Mutations in a minibinder against an HTH hxlR-type domain-containing protein

The target is an HTH hxlR-type domain-containing protein: MLEVTALTKEEAESCPVRQVLSKVTGKWQVLIVLTLEDGTLRFGELKRTIGDITQRVLTENLRSLERDGYLTREVDPGPPLAVRYTLTDIGEELLPLLKALTAWAASRHSDVARSRKAFDSRV

The starting binder is: MNIEEFIAAHLFIIAAKSDSADGRELLRLARRVLAEEDGEISSRTYRRMQELAERVLERARAAQ

The two are predicted to dock like this:
């Protein structure tokens, strides 16, 4: 059950909902999780699919997601050495939530754009 | 992420699952939107992405 209450700063920092939101609404985290929907990918495959992400930034985001338990990292010792990434069960549970959020955004864009235009037109 | 970036992520996934010219073009546009910080999508670009997405989805539906 999702609880939405007024919290102290420390209670908010330990809230599972806020922790998840802070970690999974970043541009790179969203793209990584969505890209892994269909199975295990190697680092190079992730980088190519996502596109305009540097190797350093992708590494940092993958490490963060692994630390939080949304994906696992496997090392194939080679040759050549290969690193593969797979969503965990918890990571898999994120997929429908992220897809719903992105679909909602697409469905409501015209409302948001209209609101921005009205706001920006006022003196 | 702003609403434009969530839209681009949504369309990115639709495009990445397509093996068509429309899907490749949609993917290219979605990547460009996601690479830009603070950018809004122009009305023309948004309409183009929507058209491509509709064609990709209709093609996928017809293939079933």
């Amino acid at each position: 059950m999702l609880e939405v209450t007024a919290l102290t700063k420390e209670e908010a920092e330990s809230c599972p909902v806020r922790q998840v939101l802070s970690k999974v609404t970043g541009k790179w985290q969203v793209l990584i999780v969505l890209t892994l929907e269909d199975g295990t990918l190697r680092f190079g495959e992730l980088k190519r699919t996502i596109g305009d992400i540097t190797q350093r930034v992708l590494t940092e985001n993958l490490r963060s997601l692994e630390r939080d338990g949304y994906l696992t990292r496997e090392v194939d010792p080679g040759p050549p050495l290969a690193v593969r990434y797979t969503l965990t069960d918890i990571g898999e549970e994120l997929l429908p939530l992220l897809k719903a959020l992105t679909a909602w955004a697409a469905s409501r864009h015209s409302d948001v754009a209209r609101s921005r235009k009205a706001f920006d037109s006022r003196v | 992420m702003n609403i434009e970036e969530f839209i681009a992520a949504h369309l990115f996934i639709i495009a990445a699952k397509s093996d068509s010219a429309d899907g490749r073009e949609l993917l290219r546009l979605a990547r460009r939107v996601l690479a830009e910080e603070d950018g809004e999508i122009s009305s023309r670009t948004y309409r183009r992405m929507q058209e491509l997405a509709e064609r990709v989805l209709e093609r996928a539906r017809a293939a079933q």

All structures here are predicted, and every binding outcome is computed from them rather than measured.

Round 1 tries A9→F/Y46→Q. Binder A9 grazes target V30, L31, L34 and T102, while binder Y46 meets target H109 and hydrogen-bonds to the A106 backbone. How does predicted affinity change?

Result: It falls, and the starting binder remains the parent sequence. No reliable pose emerges, so the two mutations' effects cannot be traced.

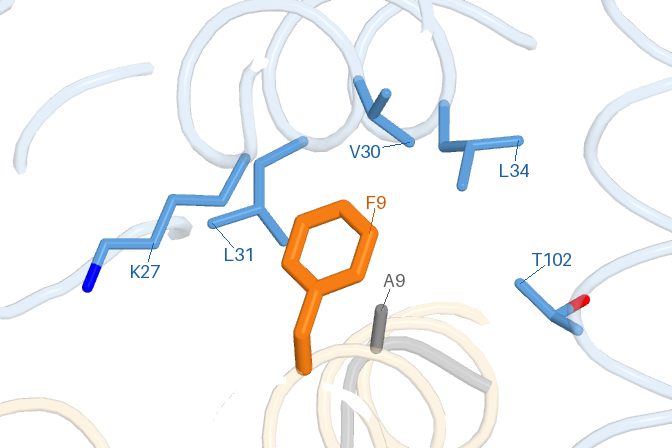
A9→F near target V30, L31, L34 and T102, with the old side chain gray, the new one orange and target residues blue. Dashes in these pictures mark polar contacts in a single prediction; the description keeps to bonds found in a majority of the models.

Round 2 tries M1→R/F6→I. Binder M1 rests on target G26, K27 and V30, and binder F6 on target L101, T102 and A105. Does the pair make the modelled association less stable?

Result: Yes, it becomes less stable. The binder's placement is uncertain, though arginine beside target K27 could bring charge repulsion.

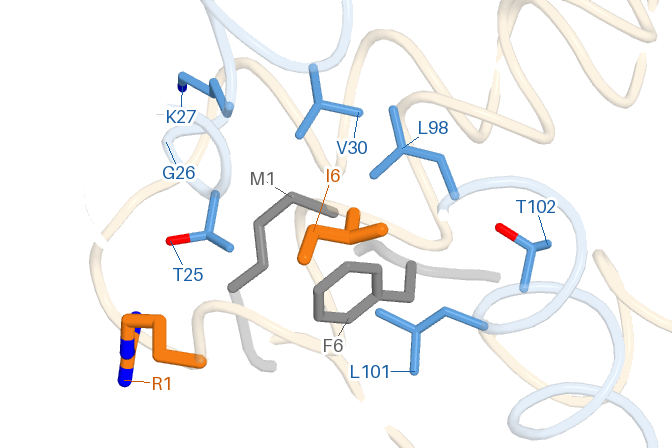
M1→R/F6→I near target G26, K27, V30, L101 and T102.

Round 3 tries F6→P/I7→R in the binder's first helix. F6 contacts target L101, T102 and A105, and I7 contacts target A105, A106 and H109. Is this variant predicted to outperform the parent sequence at binding?

Result: No, it underperforms, with no dependable pose. Proline may disrupt the helix, and arginine may suit the alanine surface poorly.

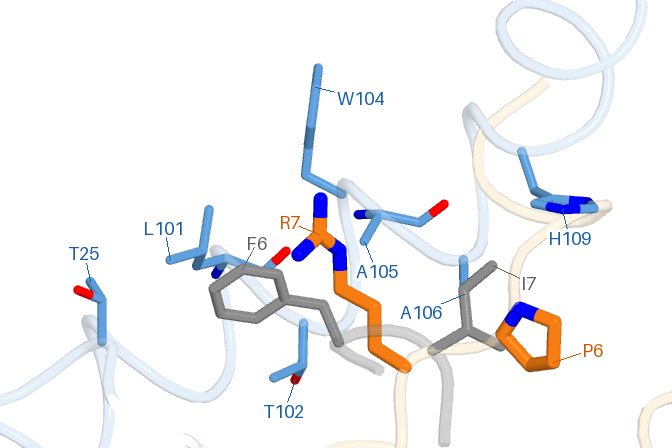
F6→P/I7→R laid onto the earlier pose, near target L101, T102, A105, A106 and H109.

Round 4 tries I13→H, at a first-helix position that touches only target L34. What happens to predicted affinity?

Result: It rises sharply, and H13 enters the parent sequence. Histidine keeps the L34 contact, reaches target K99 and hydrogen-bonds to target E37. A polar ring probably suits this partly charged patch better than isoleucine, whose side chain cannot form hydrogen bonds.

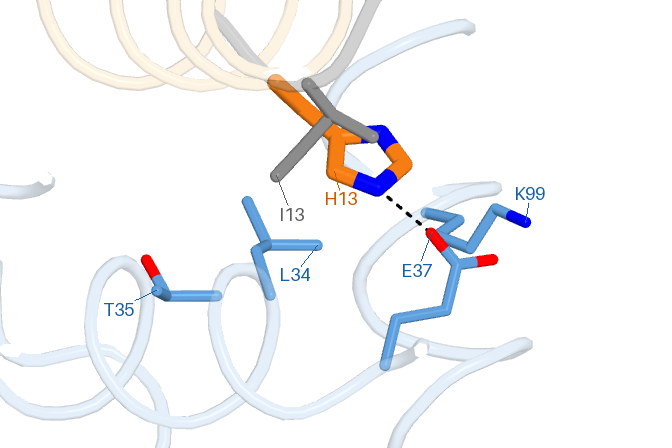
I13→H near target L34, E37 and K99.

Round 5 tries Y46→M in the binder's third helix, where tyrosine leans on target H109. Is the modelled complex less stable?

Result: Yes, much less. Methionine still touches H109, so the contacts alone do not explain the drop, though a flat ring may fit better there.

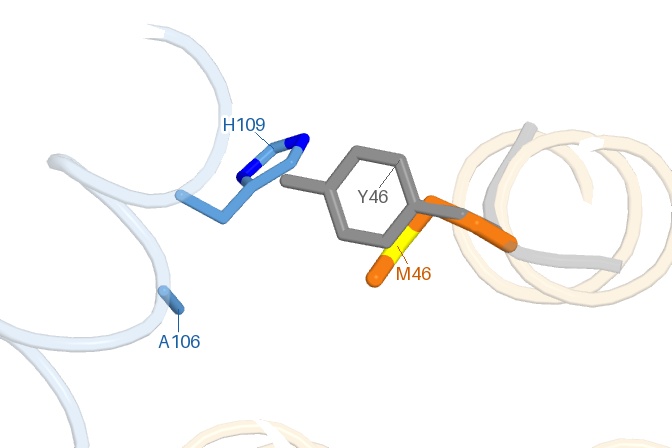
Y46→M near target A106 and H109.

Round 6 tries K17→M. This first-helix lysine forms salt bridges with target E37 and D38. Does the variant beat the parent sequence in predicted binding?

Result: No, it falls far behind. Methionine makes no lasting target contact, suggesting that the acidic pair needs a positive partner.

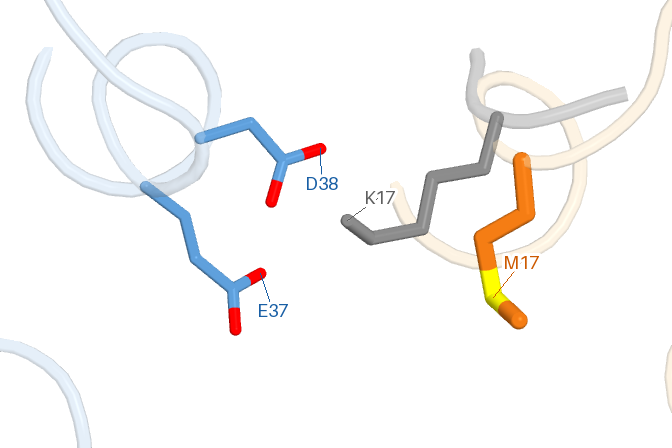
K17→M near target E37 and D38.

Round 7 tries R31→L/L34→V in the binder's second helix. R31 hydrogen-bonds to the target backbone at R48, T49 and I50, and binder L34 lies against target K27 and L31. How does predicted affinity respond?

Result: It falls steeply, and no trustworthy pose remains. Leucine cannot supply arginine's side-chain hydrogen bonds, but either mutation could be responsible.

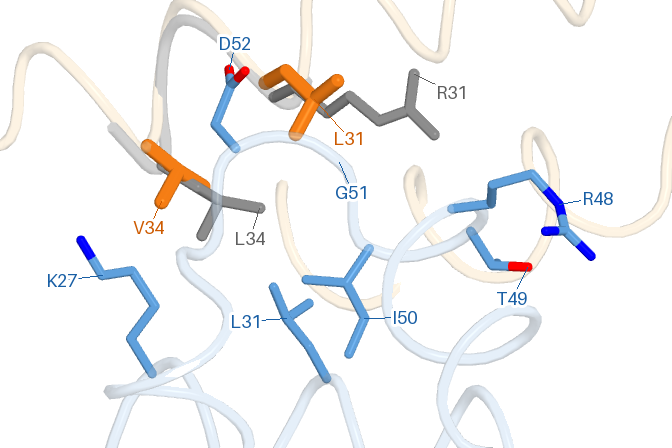
R31→L/L34→V laid onto the earlier pose, near target K27, L31, R48, T49 and I50.

Round 8 tries I3→H/F6→L. Binder I3 touches target A105 and V112, and binder F6 now touches target T25, L101 and T102. Does this destabilize the predicted association?

Result: No, it becomes more stable, and both mutations carry forward. H3 keeps isoleucine's contacts and adds a hydrogen bond to target H109, while L6 trades target T25 for A105. The new bond, leucine's fit or both may help.

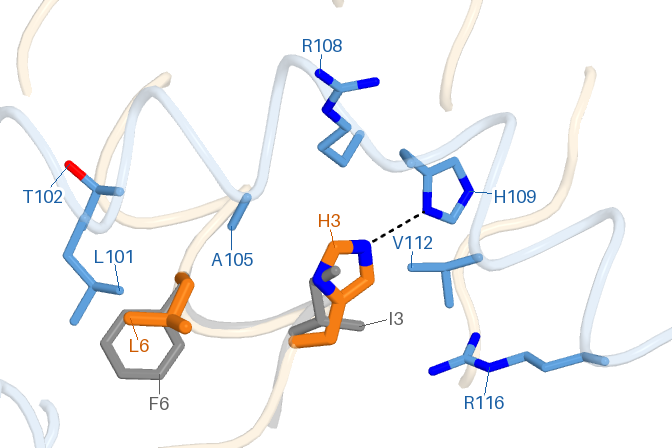
I3→H/F6→L near target L101, T102, A105, H109 and V112.

Round 9 tries M1→Y/E40→R, both in binder loops. M1 sits against target G26, K27 and V30, and E40 against target R116. Is the variant expected to bind better than the parent sequence?

Result: No, far worse. Y1 adds target T25 and a hydrogen bond to the K27 backbone, but R40 loses touch with the target, and binder H3 leaves target H109. Repulsion between R40 and target R116 may contribute.

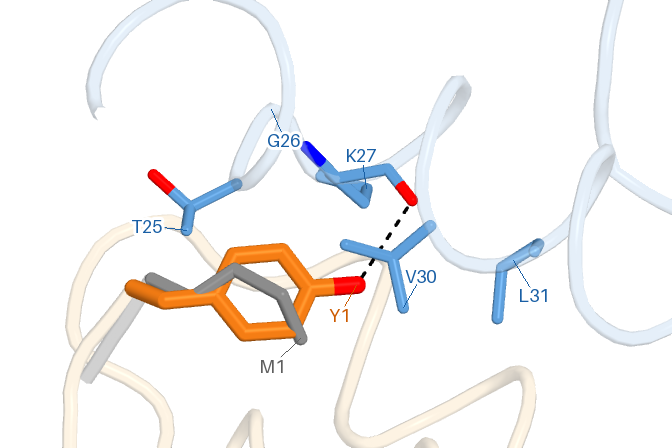
M1→Y near target T25, G26, K27 and V30.

Round 10 tries I7→L/L27→I. Binder I7 covers target A105, A106 and H109, while L27, in the binder's second helix, has no regular target partner. Which way does predicted affinity move?

Result: It drops a long way. L7 loses target A105, I27 stays out of contact, and binder E40 leaves target R116. Leucine's shape may fit poorly, though an effect of I27 on the fold is also possible.

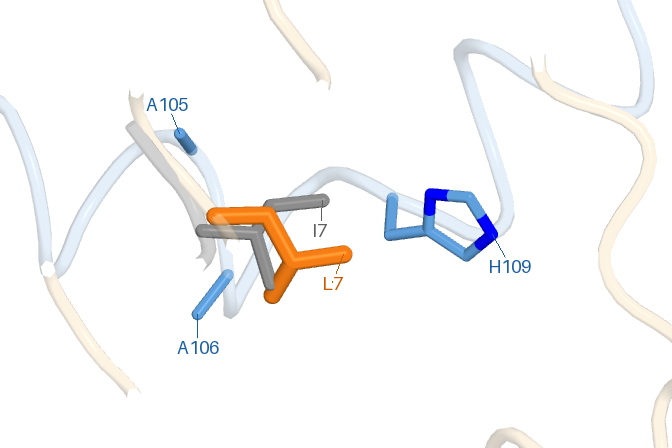
I7→L near target A105, A106 and H109.

Round 11 tries H10→Y/E40→R. H10, in the binder's first helix, lies on target T102, A103 and A106, and binder E40 meets target R116. Does the modelled association lose stability?

Result: Yes, it does. Y10 keeps histidine's partners, but R40 is again disengaged, and binder H3 and I7 lose target H109 and A106, respectively. The charge reversal is a plausible cause, although it is not tested alone.

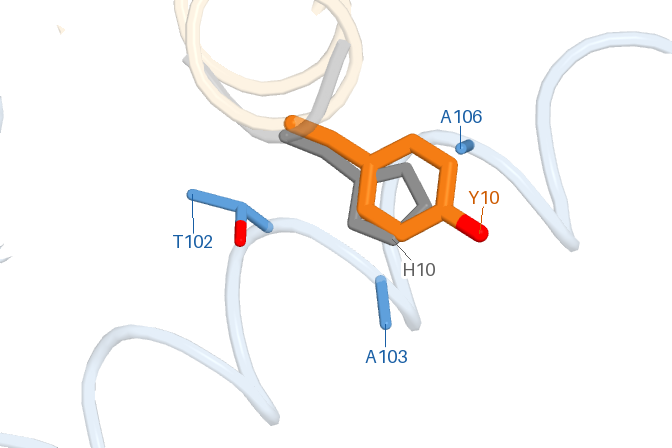
H10→Y near target T102, A103 and A106.

Round 12 tries A9→L. This first-helix alanine only brushes target V30, L31, L34 and T102. Does the variant outperform the parent sequence in computed binding?

Result: No, it underperforms badly. Leucine makes fuller contact with V30, L31 and T102, but binder M1 loses target V30 and binder H3 loses target H109. The extra bulk probably pries neighboring contacts apart.

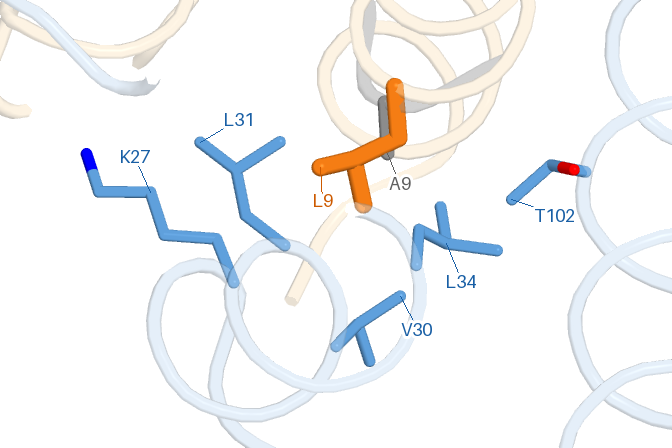
A9→L near target V30, L31, L34 and T102.

Round 13 tries H10→D/R31→K. Binder H10 contacts target T102, A103 and A106, while binder R31 bonds to the target backbone from R48 to I50. What is the effect on predicted affinity?

Result: It falls greatly, leaving the pose uncertain. Aspartate offers less packing surface and lysine fewer hydrogen-bonding groups, so either could contribute.

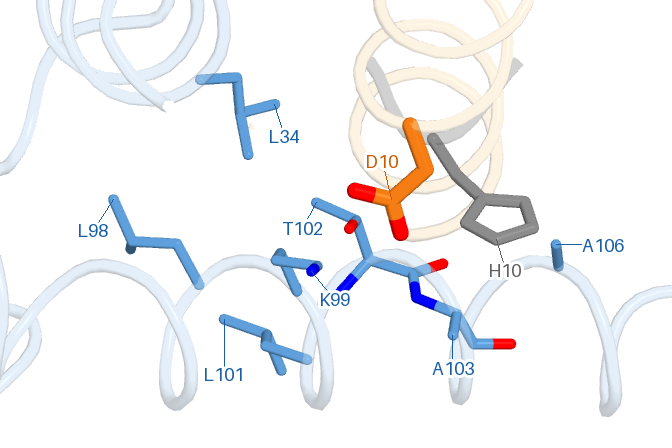
H10→D laid onto the earlier pose, near target T102, A103 and A106.

Round 14 tries A9→V/H13→N. Binder A9 skims target V30, L31, L34 and T102, and binder H13 engages target L34, E37 and K99. Does the predicted complex become less stable?

Result: Yes, by a wide margin. V9 presses on L31 and T102, while N13 scarcely reaches histidine's partners and loses the E37 hydrogen bond. Crowding at position 9 and short reach at 13 may both matter.

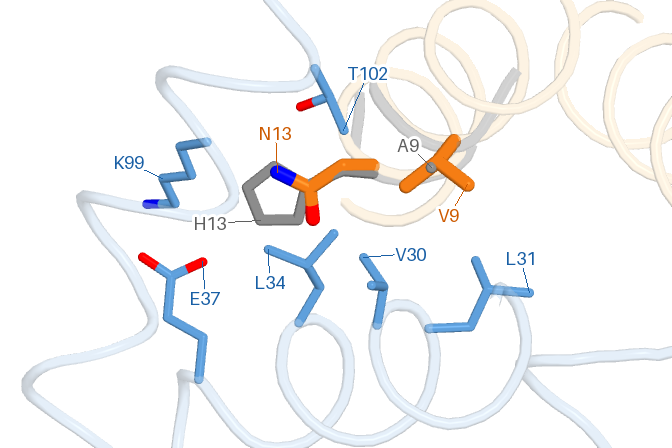
A9→V/H13→N near target L31, L34, E37, K99 and T102.

Round 15 tries E4→D/I7→A in the binder's first helix. E4 forms a salt bridge with target R116, and I7 touches target A105, A106 and H109. Is the variant predicted to surpass the parent sequence?

Result: Yes, it outperforms, and both mutations are kept. D4 retains the salt bridge and hydrogen-bonds to H109, while A7 touches only A105 and A106. Binder H3 trades H109 for target W104, and the backbone of binder I41 bonds to H109. The shorter side chains may together let this region settle closer.

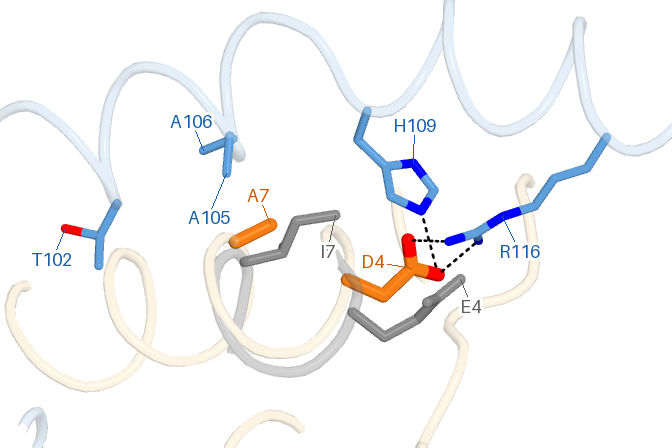
E4→D/I7→A near target A105, A106, H109 and R116.

Round 16 tries K17→A, where the binder's lysine pairs with target E37 and D38. How does predicted affinity change?

Result: It falls sharply. Alanine holds no target contact, the pose shifts, and binder Y46 loses target A106. As with methionine, the missing salt bridges are the likely cause.

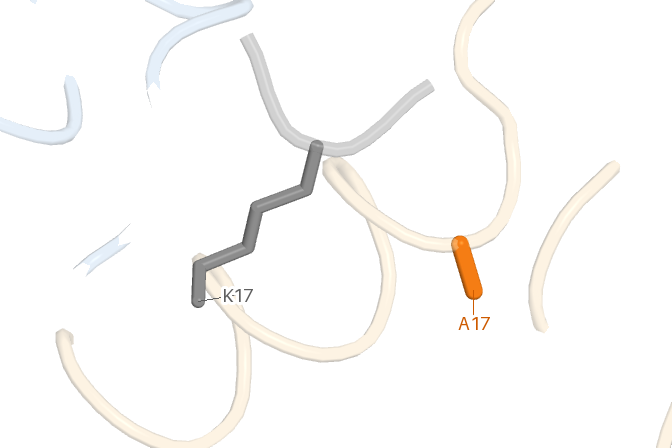
K17→A, with the old binder laid onto the new pose.

Round 17 tries H10→E/F12→Y in the binder's first helix. H10 rests on target T102, A103 and A106, and F12 on target L31, T49 and I50. Is the modelled association less stable?

Result: Yes, far less. E10 forms a salt bridge with target R73, outside the original site, and Y12 finds no consistent partner. The original patches may tolerate the added charge or hydroxyl poorly.

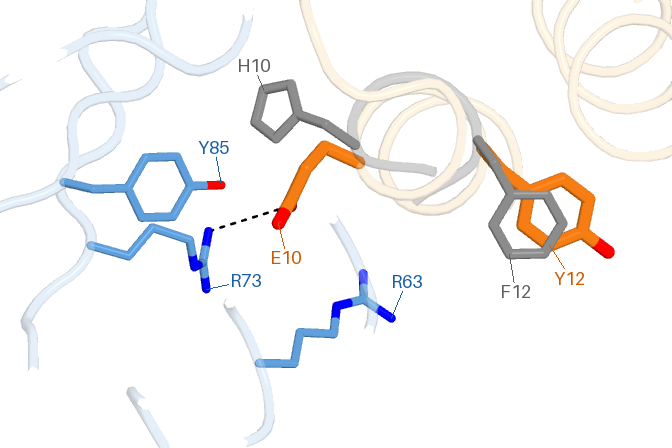
H10→E/F12→Y, with the old binder laid onto the new pose, near target R63, R73 and Y85.

Round 18 tries M1→Q/F12→N. Binder M1 now contacts target T25, G26, K27 and V30, and binder F12 contacts target L31, T49 and I50. Does the variant exceed the parent sequence in predicted binding?

Result: No, it falls far short. Q1 merely grazes target R116, and N12 keeps only L31. Both mutations swap hydrophobic side chains for amides, probably sacrificing useful packing.

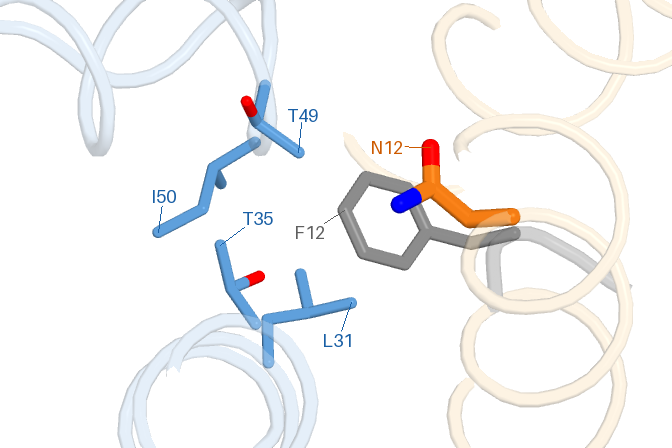
F12→N near target L31, T49 and I50.

Round 19 tries H13→K/L34→Y. Binder H13 touches target L34 and K99 and bonds to E37, while binder L34 sits against target K27 and L31. What happens to predicted affinity?

Result: It drops steeply, with no reliable pose to interpret. Lysine might be repelled by target K99, or tyrosine might be too large.

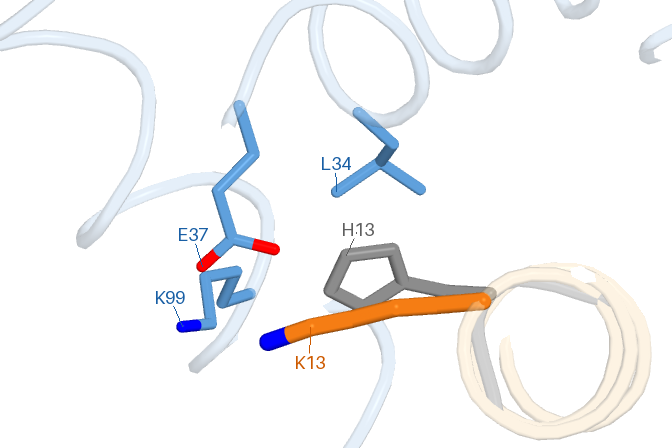
H13→K laid onto the earlier pose, near target L34, E37 and K99.

The best design carries I3→H/E4→D/F6→L/I7→A/I13→H, has a confidently modelled interface and is predicted to bind far better than the start: MNHDELAAAHLFHIAAKSDSADGRELLRLARRVLAEEDGEISSRTYRRMQELAERVLERARAAQ

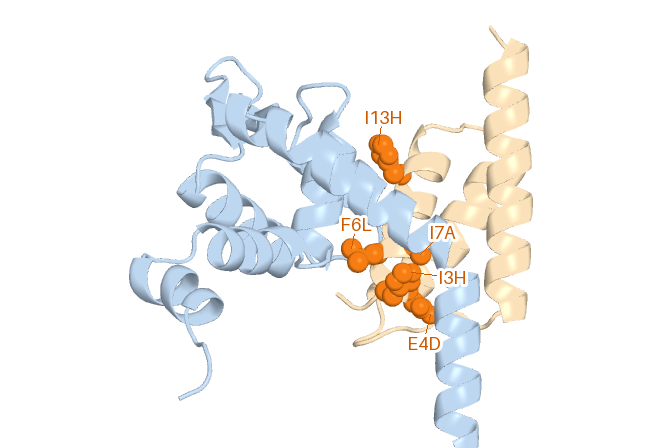
The whole final complex, target pale blue and binder pale orange, with side chains that differ from the start as orange spheres.

What does this target want from a binder? The predictions favor a first helix that combines close packing with polar anchors. Single mutations give the clearest support: histidine at binder position 13 for target E37, lysine at 17 for target E37 and D38, a small alanine at 9 and, on the third helix, tyrosine at 46 against target H109.

Paired mutations less directly favor binder H3 with L6, and D4 with A7, along the target helix from L101 to R116. They also support keeping the binder's hydrophobic M1, F12 and L34, the H10 ring, R31 for bonds to the target backbone, and acidic E40 near target R116.

The predictions argue against bulk at binder position 9 and loss of charge at 17 and, more tentatively, against proline at 6, acids at 10, polar groups at 12 and arginine at 40.